# Fitting a minibinder to an SRPBCC family protein

## The starting design and how it sits

The starting design is a 91-residue minibinder modelled against an SRPBCC family protein from Nocardioides, possibly a single domain of it. The structures and binding effects described here come from prediction, so they are informed guesses rather than measurements.

Target sequence: MRYAQTATTSAPVQRLWAAVIDVERWPEWMETYESVRRNQPGPLRPGHTAHVKQKGLAGGDWTVTEFDEGSVFSWENVKPGVRFVGRHAVAAEPSGGSRVMLSFEASGPLSGLVRLFYGRKVRAYLDIEAARLAAAAVKVA

Starting binder sequence: SGRLVAMLYAIAFFFSMFDLSRRLKRRLREVIDRFEREHGIDPEDEEARELLAEIYRRLRGDREYDEYDEYDEDDDARVAAVEALLEAAVA

This is the structural model for those sequences.
Amino acid sequence: MRYAQTATTSAPVQRLWAAVIDVERWPEWMETYESVRRNQPGPLRPGHTAHVKQKGLAGGDWTVTEFDEGSVFSWENVKPGVRFVGRHAVAAEPSGGSRVMLSFEASGPLSGLVRLFYGRKVRAYLDIEAARLAAAAVKVA
Amino acid sequence: SGRLVAMLYAIAFFFSMFDLSRRLKRRLREVIDRFEREHGIDPEDEEARELLAEIYRRLRGDREYDEYDEYDEDDDARVAAVEALLEAAVA
């Protein structure tokens, strides 16, 4: 299962990126999150973890697997029979401003169950989260 | 069998990851009940029995009335997919 969504903002890409990587503040901007608590100090990097709780979903630990400063970060949550990947990317727009590109992937023997049980919720959440990150980039100092 | 235990483990964990509606939990319990009646569990297979107990715990309904627990047209496919996974594990 895979779903992706984008949103644009008038904010420069650096401000959008700052909102994207400020993961512990996501619940302030995105109503789909209840909490995000990082487990290690300092800037995000591969191997860092965070406990993430979203509405209607069980909480769990996500591990940063990809971090390219100013461009993309990804994290994963690996469970029996299924692997979840969240990818967060930003880019400058040719006309000015920037865009955020979010994707979610579920893979493994149970990924079909994830699609059937939660596919609509995942799509709705990514739509909301892209819009909220784009809006936060305008307001975040 | 090893296949059944692996599948029960994955299903038990799957149900721990997501909030399920009361109506869907009831239907899934019925699937598990039917599976047990039709195939049985080796009484000597302690691991399979423990995993089934865990699945039932995850699917146990709340006592509270939930008038917002509406019919979801995808529930038929969800129930069928869980049943198919169980059947494949004992085939």
């Amino acid at each position: 299962m895979r779903y992706a969504q984008t949103a644009t903002t008038s904010a420069p890409v650096q401000r959008l990126w700052a909102a994207v990587i400020d993961v512990e503040r996501w619940p302030e901007w995105m109503e789909t999150y209840e909490s995000v608590r990082r487990n290690q100090p300092g800037p995000l990097r591969p191997g860092h973890t965070a406990h993430v709780k979203q509405k209607g979903l069980a909480g769990g630990d996500w591990t940063v697997t990809e971090f390219d400063e100013g461009s993309v970060f990804s994290w994963e949550n690996v469970k029996p029979g299924v692997r979840f990947v969240g990818r967060h990317a930003v880019a400058a727009e040719p006309s000015g401003g920037s865009r955020v590109m979010l994707s979610f992937e579920a893979s493994g023997p149970l990924s079909g169950l994830v699609r059937l049980f939660y596919g609509r919720k995942v799509r709705a959440y990514l739509d909301i989260e892209a819009a909220r990150l784009a809006a936060a980039a305008v307001k975040v100092a | 069998s090893g296949r059944l235990v692996a599948m029960l483990y994955a299903i038990a964990f799957f149900f721990s990851m997501f909030d399920l509606s009361r109506r869907l939990k009831r239907r899934l319990r019925e699937v598990i009940d039917r599976f047990e009646r039709e195939h049985g569990i080796d009484p000597e297979d302690e691991e399979a029995r423990e995993l089934l107990a865990e699945i039932y715990r995850r699917l146990r309904g709340d006592r509270e009335y939930d008038e917002y627990d509406e019919y979801d047209e995808d529930d038929d496919a969800r129930v069928a997919a869980v049943e198919a996974l169980l059947e494949a594990a004992v085939a």

The target offers a greasy helical surface made of Leu110, Leu113, Val114, Leu116, Phe117 and Tyr118, with charged Arg120 nearby. The site also includes strand residues Lys79, Val82 and Phe84, and loop residues Gly56, Leu57, Ala58 and Pro80.

The binder lays its first helix across both regions, and the following loop reaches the target's Gly56 and Leu57. Its second and fourth helices lean on the target's helical surface, while an acidic stretch faces the target's Arg120. Each candidate is made from the working design, the best so far, and compared with it.

## The first helix and its neighbors

The first candidate changes binder methionine 17 to tyrosine. The methionine packs against the target's Lys79, Val82 and Phe84 and shares a backbone hydrogen bond with Ala58. Predicted affinity is essentially unchanged, and Met17 stays. The tyrosine touches target Ala58, Lys79 and Phe84 but gives up Val82 and the hydrogen bond. There seems to be room for a ring here, but no advantage.

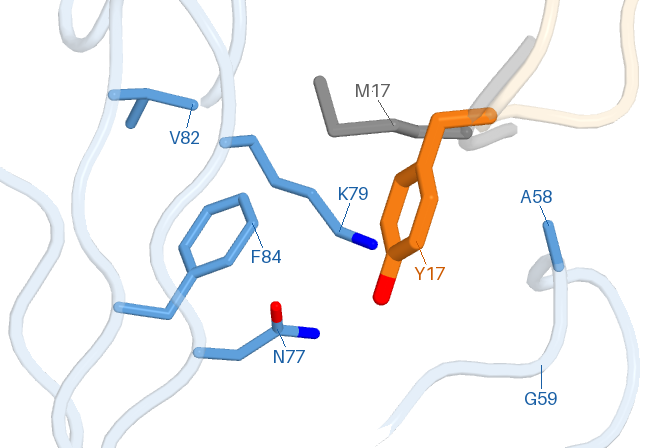
Binder methionine 17 to tyrosine near target Ala58, Lys79, Val82 and Phe84, with the old side chain gray, the new one orange and target residues blue. Only one of the repeated predictions is pictured each time, with dashes for its possible hydrogen bonds; the text counts only contacts that most of the models share.

Next come two binder edits together, phenylalanine 14 to tyrosine and aspartate 74 to serine. Phe14 nestles among the target's Leu110, Leu113, Val114 and Phe117, while Asp74 forms a salt bridge with Arg120. The pair is strongly disfavored by the calculation, which finds no reliable binding pose. A hydroxyl may be costly in such oily surroundings, but the serine also removes a charge, so neither edit can be blamed alone.

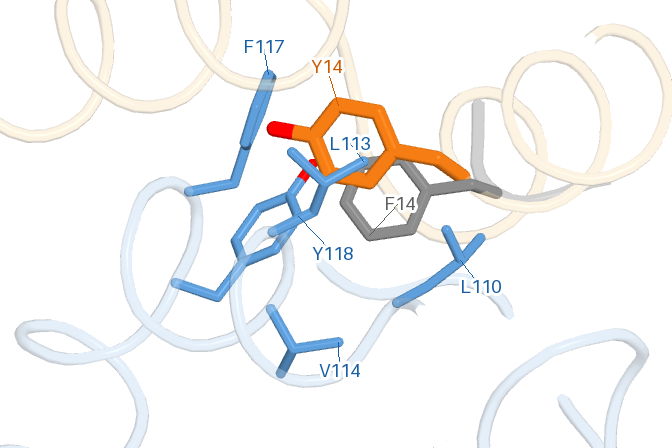
Binder phenylalanine 14 to tyrosine, overlaid on the earlier pose, with target Leu110, Leu113, Val114, Phe117 and Tyr118.

On the binder's second helix, leucine 24, which rests against the target's Phe117, goes to glutamate. Predicted affinity decreases sharply, and the binder's placement becomes uncertain. Burying a carboxylate beside a phenyl ring would strip away its water without supplying a polar partner, a likely cause of the loss.

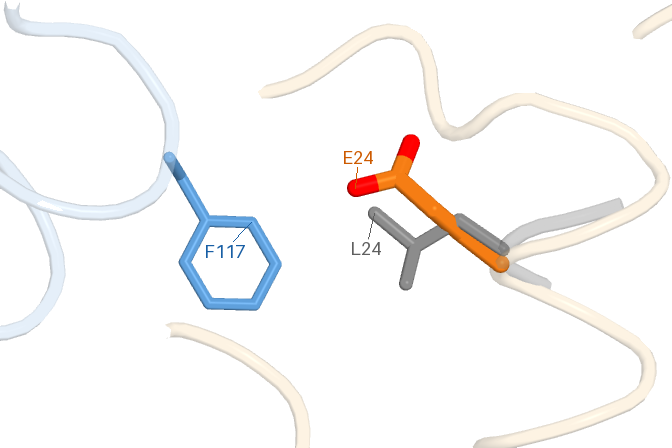
Binder leucine 24 to glutamate, overlaid on the earlier pose, beside target Phe117.

Binder alanine 10 to isoleucine enlarges a side chain that touches the target's Leu110. This candidate underperforms in silico. Ile10 still meets Leu110, and binder Phe13 gains target Val82, but binder Phe15 and Leu20 leave target Phe117, and binder Met17 leaves target Lys79. The branched side chain probably nudges the helix out of its close fit.

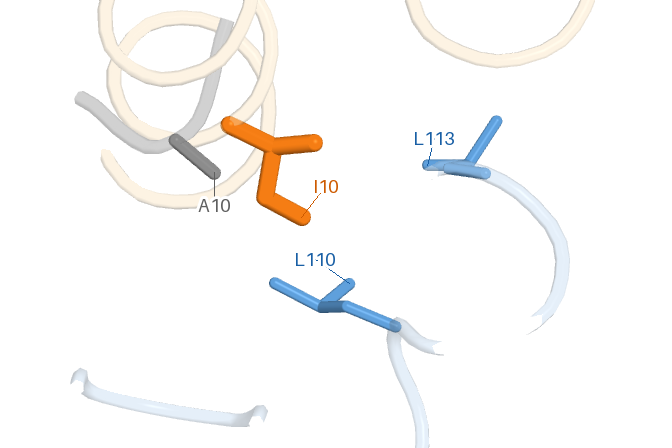
Binder alanine 10 to isoleucine near target Leu110 and Leu113, with the old binder overlaid on the new pose.

One turn along, binder phenylalanine 13 to alanine removes a ring that lies against the target's Lys79 and Pro80. The predicted effect is positive, and this becomes the working design. Ala13 keeps only the Pro80 contact, which binder Ala10 now makes too. A smaller side chain may let the helix settle closer to the target's proline.

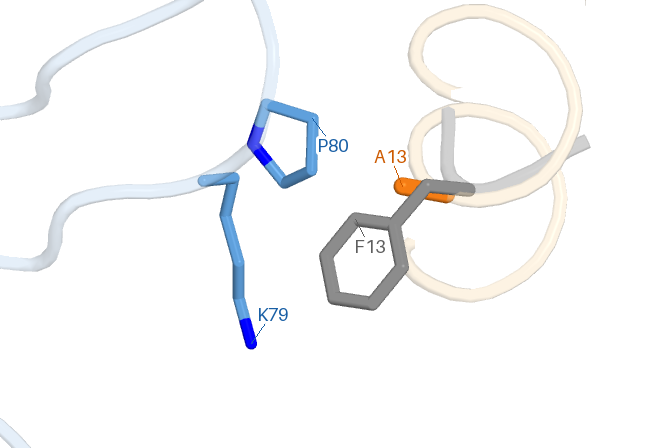
Binder phenylalanine 13 to alanine beside target Lys79 and Pro80.

## The helical surface and the adjoining loops

Binder leucine 28, another neighbor of the target's Phe117, is changed to aspartate. The candidate ranks far worse, with no dependable pose. As at position 24, a charge probably suits the aromatic surface poorly. Aspartate is also a weak helix former, so the binder's own fold may suffer.

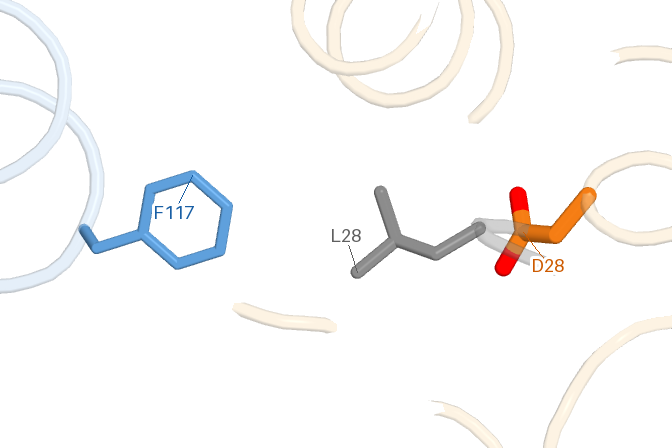
Binder leucine 28 to aspartate, overlaid on the earlier pose, next to target Phe117.

In the fourth helix, binder leucine 85 to phenylalanine alters a residue touching the target's Leu110 and Leu113. The calculation shows no real preference, so Leu85 remains. The ring meets the same leucines. Binder Met17 gains target Val82, while binder Ala10 loses target Pro80 and binder Phe15 loses target Phe117, changes that may roughly cancel.

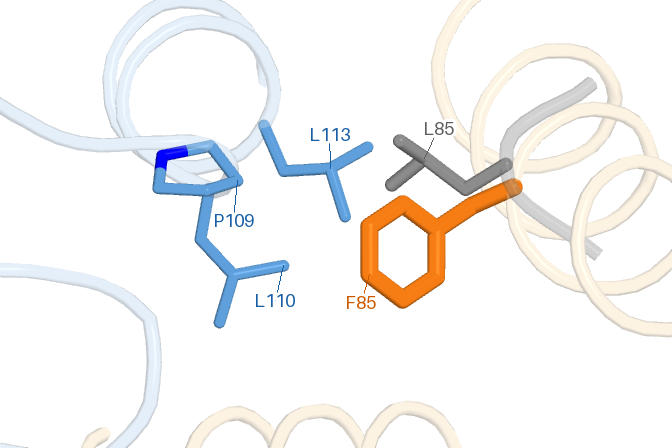
Binder leucine 85 to phenylalanine with target Pro109, Leu110 and Leu113.

The next candidate pairs binder methionine 7 to tyrosine with aspartate 19 to leucine. Met7 only grazes the target's Leu110; Asp19 lies against Gly56, and its backbone hydrogen-bonds to Tyr118. Predicted affinity decreases. Tyr7 finds no lasting partner, while Leu19 keeps the aspartate's contacts. Binder Phe18 gains target Val114, but binder Ala10 and Val82 lose target Pro80 and Leu113, respectively. The contacts do not reveal which edit is responsible.

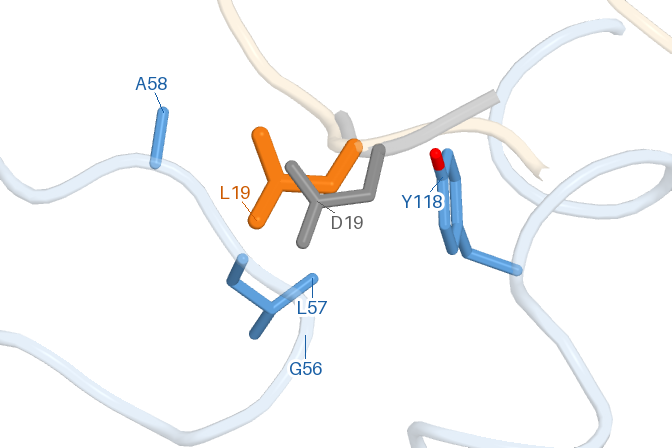
Binder aspartate 19 to leucine among target Gly56, Leu57, Ala58 and Tyr118.

Binder arginine 78 to alanine shortens a side chain that packs on the target's Leu116 and Phe117 and hydrogen-bonds to their backbone, while sitting near the like charge of Arg120. The predicted effect is strongly negative, and no convincing pose emerges. Arginine can both cover hydrophobic groups with its long stem and donate hydrogen bonds to backbone carbonyls. Those roles apparently outweigh any repulsion.

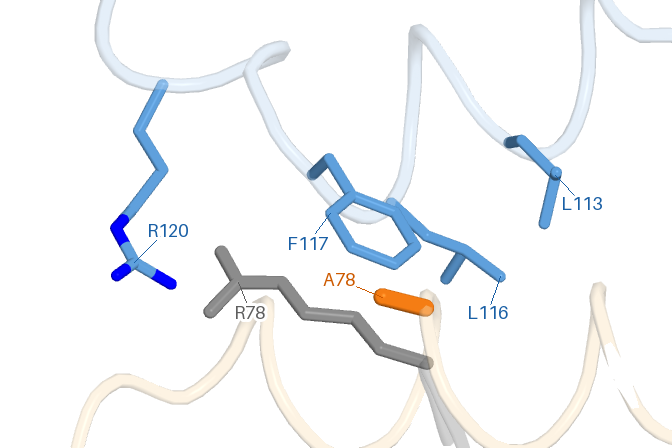
Binder arginine 78 to alanine, overlaid on the earlier pose, with target Leu113, Leu116, Phe117 and Arg120.

Binder phenylalanine 18 to glycine comes together with aspartate 74 to leucine. Phe18 packs against the target's Leu57 and Tyr118, and Asp74 pairs with Arg120. This candidate outperforms the working design by a wide margin in silico, and both edits are carried forward. The backbone of Gly18 now hydrogen-bonds to target Tyr118, a bond that binder Asp19 gives up. Leu74 only brushes target Leu116 and Arg120, and binder Arg78 loses its hydrogen bond to target Phe117.

Glycine may let the loop turn more comfortably, or leucine may stabilize the fourth helix; the credit cannot be divided. The salt bridge from position 74 is evidently dispensable in this setting.

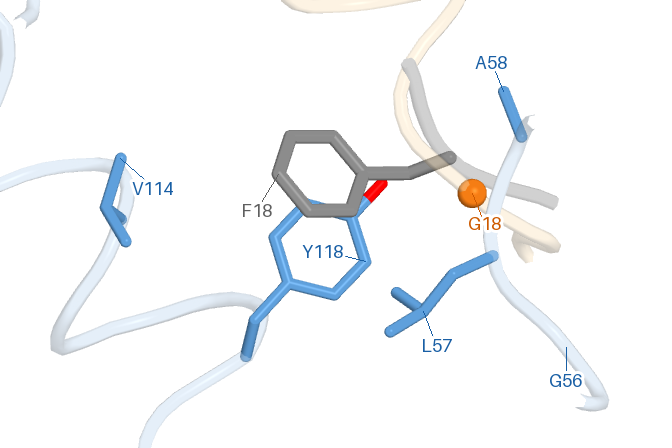
Binder phenylalanine 18 to glycine near target Gly56, Leu57, Ala58, Val114 and Tyr118.

## The fourth helix and the acidic loop

Binder alanine 81 to isoleucine adds bulk where there is only glancing contact with the target's Leu113 and Leu116. The edit is disfavored by the calculation and is dropped. Ile81 does pack on Leu113, and new contacts include a salt bridge from binder Asp66 to target Lys121. However, binder Ala10 loses target Pro80 and Leu110, and binder Met17 loses target Phe84. Filling this space may lever the first helix away.

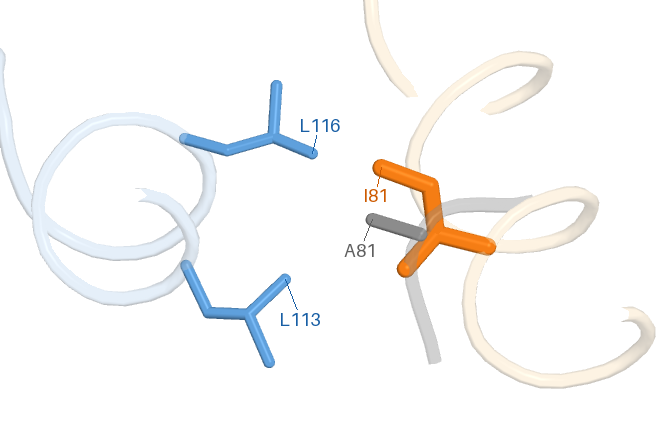
Binder alanine 81 to isoleucine facing target Leu113 and Leu116.

Binder aspartate 19 to leucine returns, now with arginine 78 to tyrosine. Asp19 packs on the target's Gly56 and shares a backbone hydrogen bond with it; Arg78 covers Leu116 and Phe117 and hydrogen-bonds to the Leu116 backbone. Predicted affinity decreases steeply, leaving no trustworthy pose. Losing the arginine is a plausible cause, given the alanine result, although Leu19 has now appeared in two disfavored pairs and may contribute.

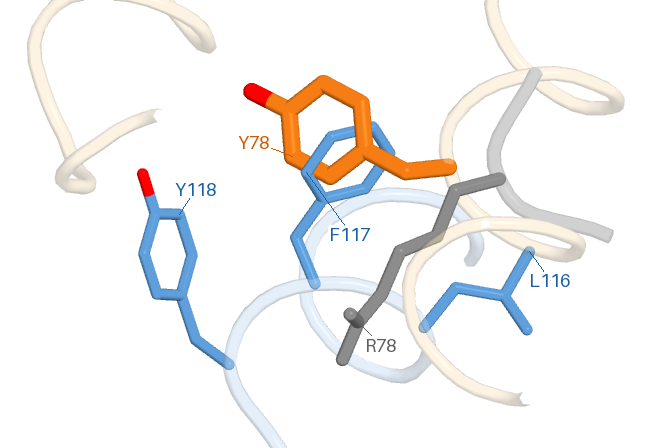
Binder arginine 78 to tyrosine, overlaid on the earlier pose, with target Leu116, Phe117 and Tyr118.

Binder leucine 85 to phenylalanine is tried again in the current working design, where the leucine touches the target's Leu113. It ranks about level, and the leucine is retained. The ring spreads across target Pro109, Leu110 and Leu113, but binder Ala10, Phe15 and Val82 lose target Pro80, Phe117 and Leu113, respectively. Again, extra bulk seems merely to redistribute the packing.

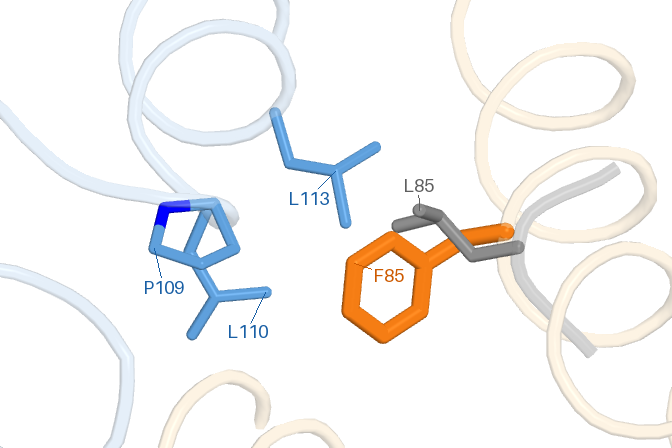
Binder leucine 85 to phenylalanine alongside target Pro109, Leu110 and Leu113.

In the acidic loop, binder aspartate 72 to methionine replaces a salt-bridge partner of the target's Arg120. The candidate underperforms badly in silico. Met72 makes no consistent target contact, and binder Tyr71 packs against Arg120 instead. That packing seems a poor substitute for charge pairing, suggesting that the acid at 72 matters more than the one at 74 did.

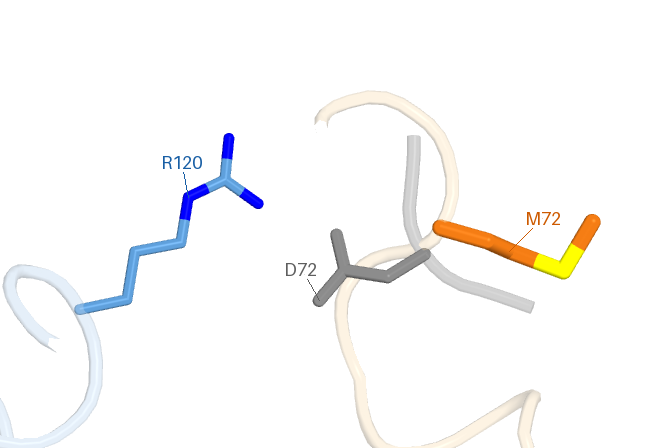
Binder aspartate 72 to methionine near target Arg120.

## Along the first helix

Binder phenylalanine 15 to tyrosine adds a hydroxyl to a ring that packs on the target's Phe117. The predicted effect is negative. Tyr15 only skims target Phe117 and Tyr118. Some contacts appear elsewhere, including binder Leu20 with target Tyr118, while binder Ala10 and Val82 lose target Pro80 and Leu113. The hydroxyl's need for room and a polar partner may pull the ring out of position.

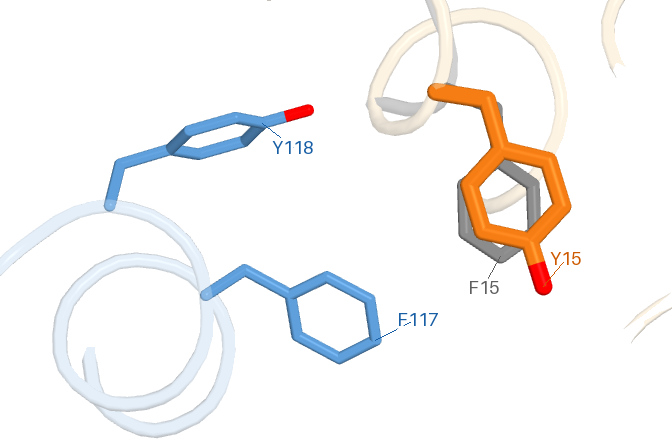
Binder phenylalanine 15 to tyrosine beside target Phe117 and Tyr118.

Another candidate combines binder alanine 13 to tyrosine with glutamate 73 to tyrosine. Ala13 touches the target's Pro80, and Glu73 lightly contacts Arg120. It ranks much worse. The binder shifts: Tyr13 meets target Lys79, Tyr73 has no stable partner, and binder Ala10 leaves target Pro80 and Leu110. New polar contacts with target Arg120 and Lys121 apparently do not compensate. Crowding at 13 would fit the earlier preference for alanine over phenylalanine, but the lost acid could also matter.

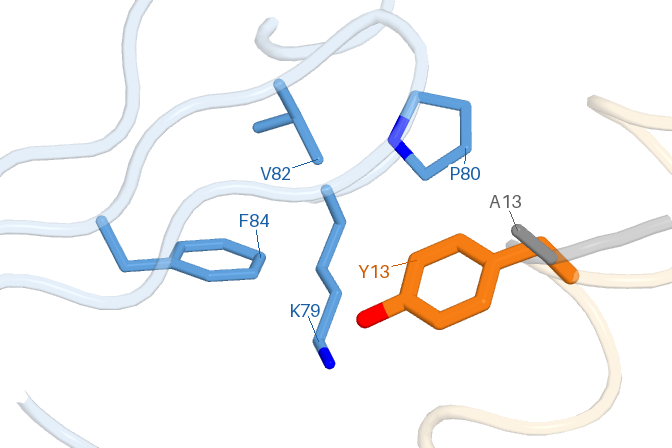
Binder alanine 13 to tyrosine with target Lys79, Pro80, Val82 and Phe84.

Binder phenylalanine 14 to leucine trims a side chain now surrounded by the target's Leu113, Val114, Phe117 and Tyr118. Predicted affinity increases, and the edit is kept. Leu14 still packs on the first three, and its backbone hydrogen-bonds to Tyr118. Binder Met17 gains target Val82 and Val114, and binder Leu20 gains target Tyr118, although binder Ala10 and Ala13 lose their contacts. A compact hydrophobic residue probably lets the end of the helix seat more snugly.

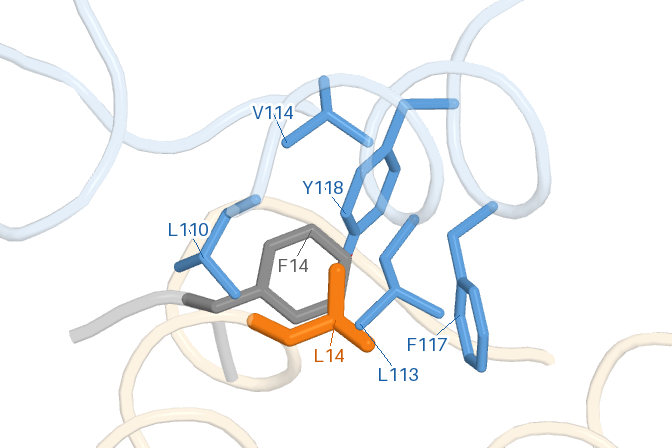
Binder phenylalanine 14 to leucine among target Leu110, Leu113, Val114, Phe117 and Tyr118.

## What the target wants from a binder

This last working design is the best overall. It carries phenylalanine 13 to alanine, phenylalanine 14 to leucine, phenylalanine 18 to glycine and aspartate 74 to leucine. It ranks far better than the start in silico, with a confidently predicted interface.

Final binder sequence: SGRLVAMLYAIAALFSMGDLSRRLKRRLREVIDRFEREHGIDPEDEEARELLAEIYRRLRGDREYDEYDEYDELDDARVAAVEALLEAAVA

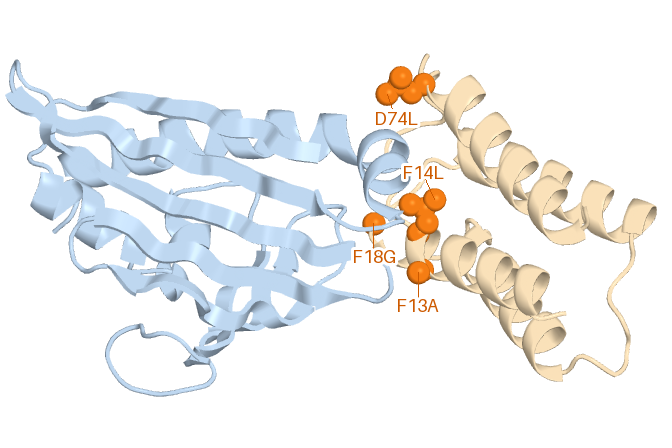
The final complex, with the target pale blue, the binder pale orange and side chains that differ from the start as orange spheres.

The predictions favor a snug hydrophobic cover over the target's Leu113, Val114, Phe117 and Tyr118, supplied by binder Leu14, Phe15, Met17 and Leu20. Met17 also reaches the target's strands, and tyrosine serves about equally there. The binder's backbone adds hydrogen bonds to target Gly56, Ala58 and Tyr118. Glycine at binder position 18 and leucine at 74 are favored as a pair.

At the polar edge, the calculation favors binder Arg78 against the backbone of target Leu116 and Phe117, and an acid at binder position 72 for target Arg120, joined in the final model by Glu73.

The predictions argue against acids at binder positions 24 and 28, a hydroxyl on the ring at 15, and bulky replacements for the alanines at 10, 13 and 81. Position 85 accepts leucine or phenylalanine. Overall, they favor side chains sized to let the helices sit close, even when a larger one would touch more of the target.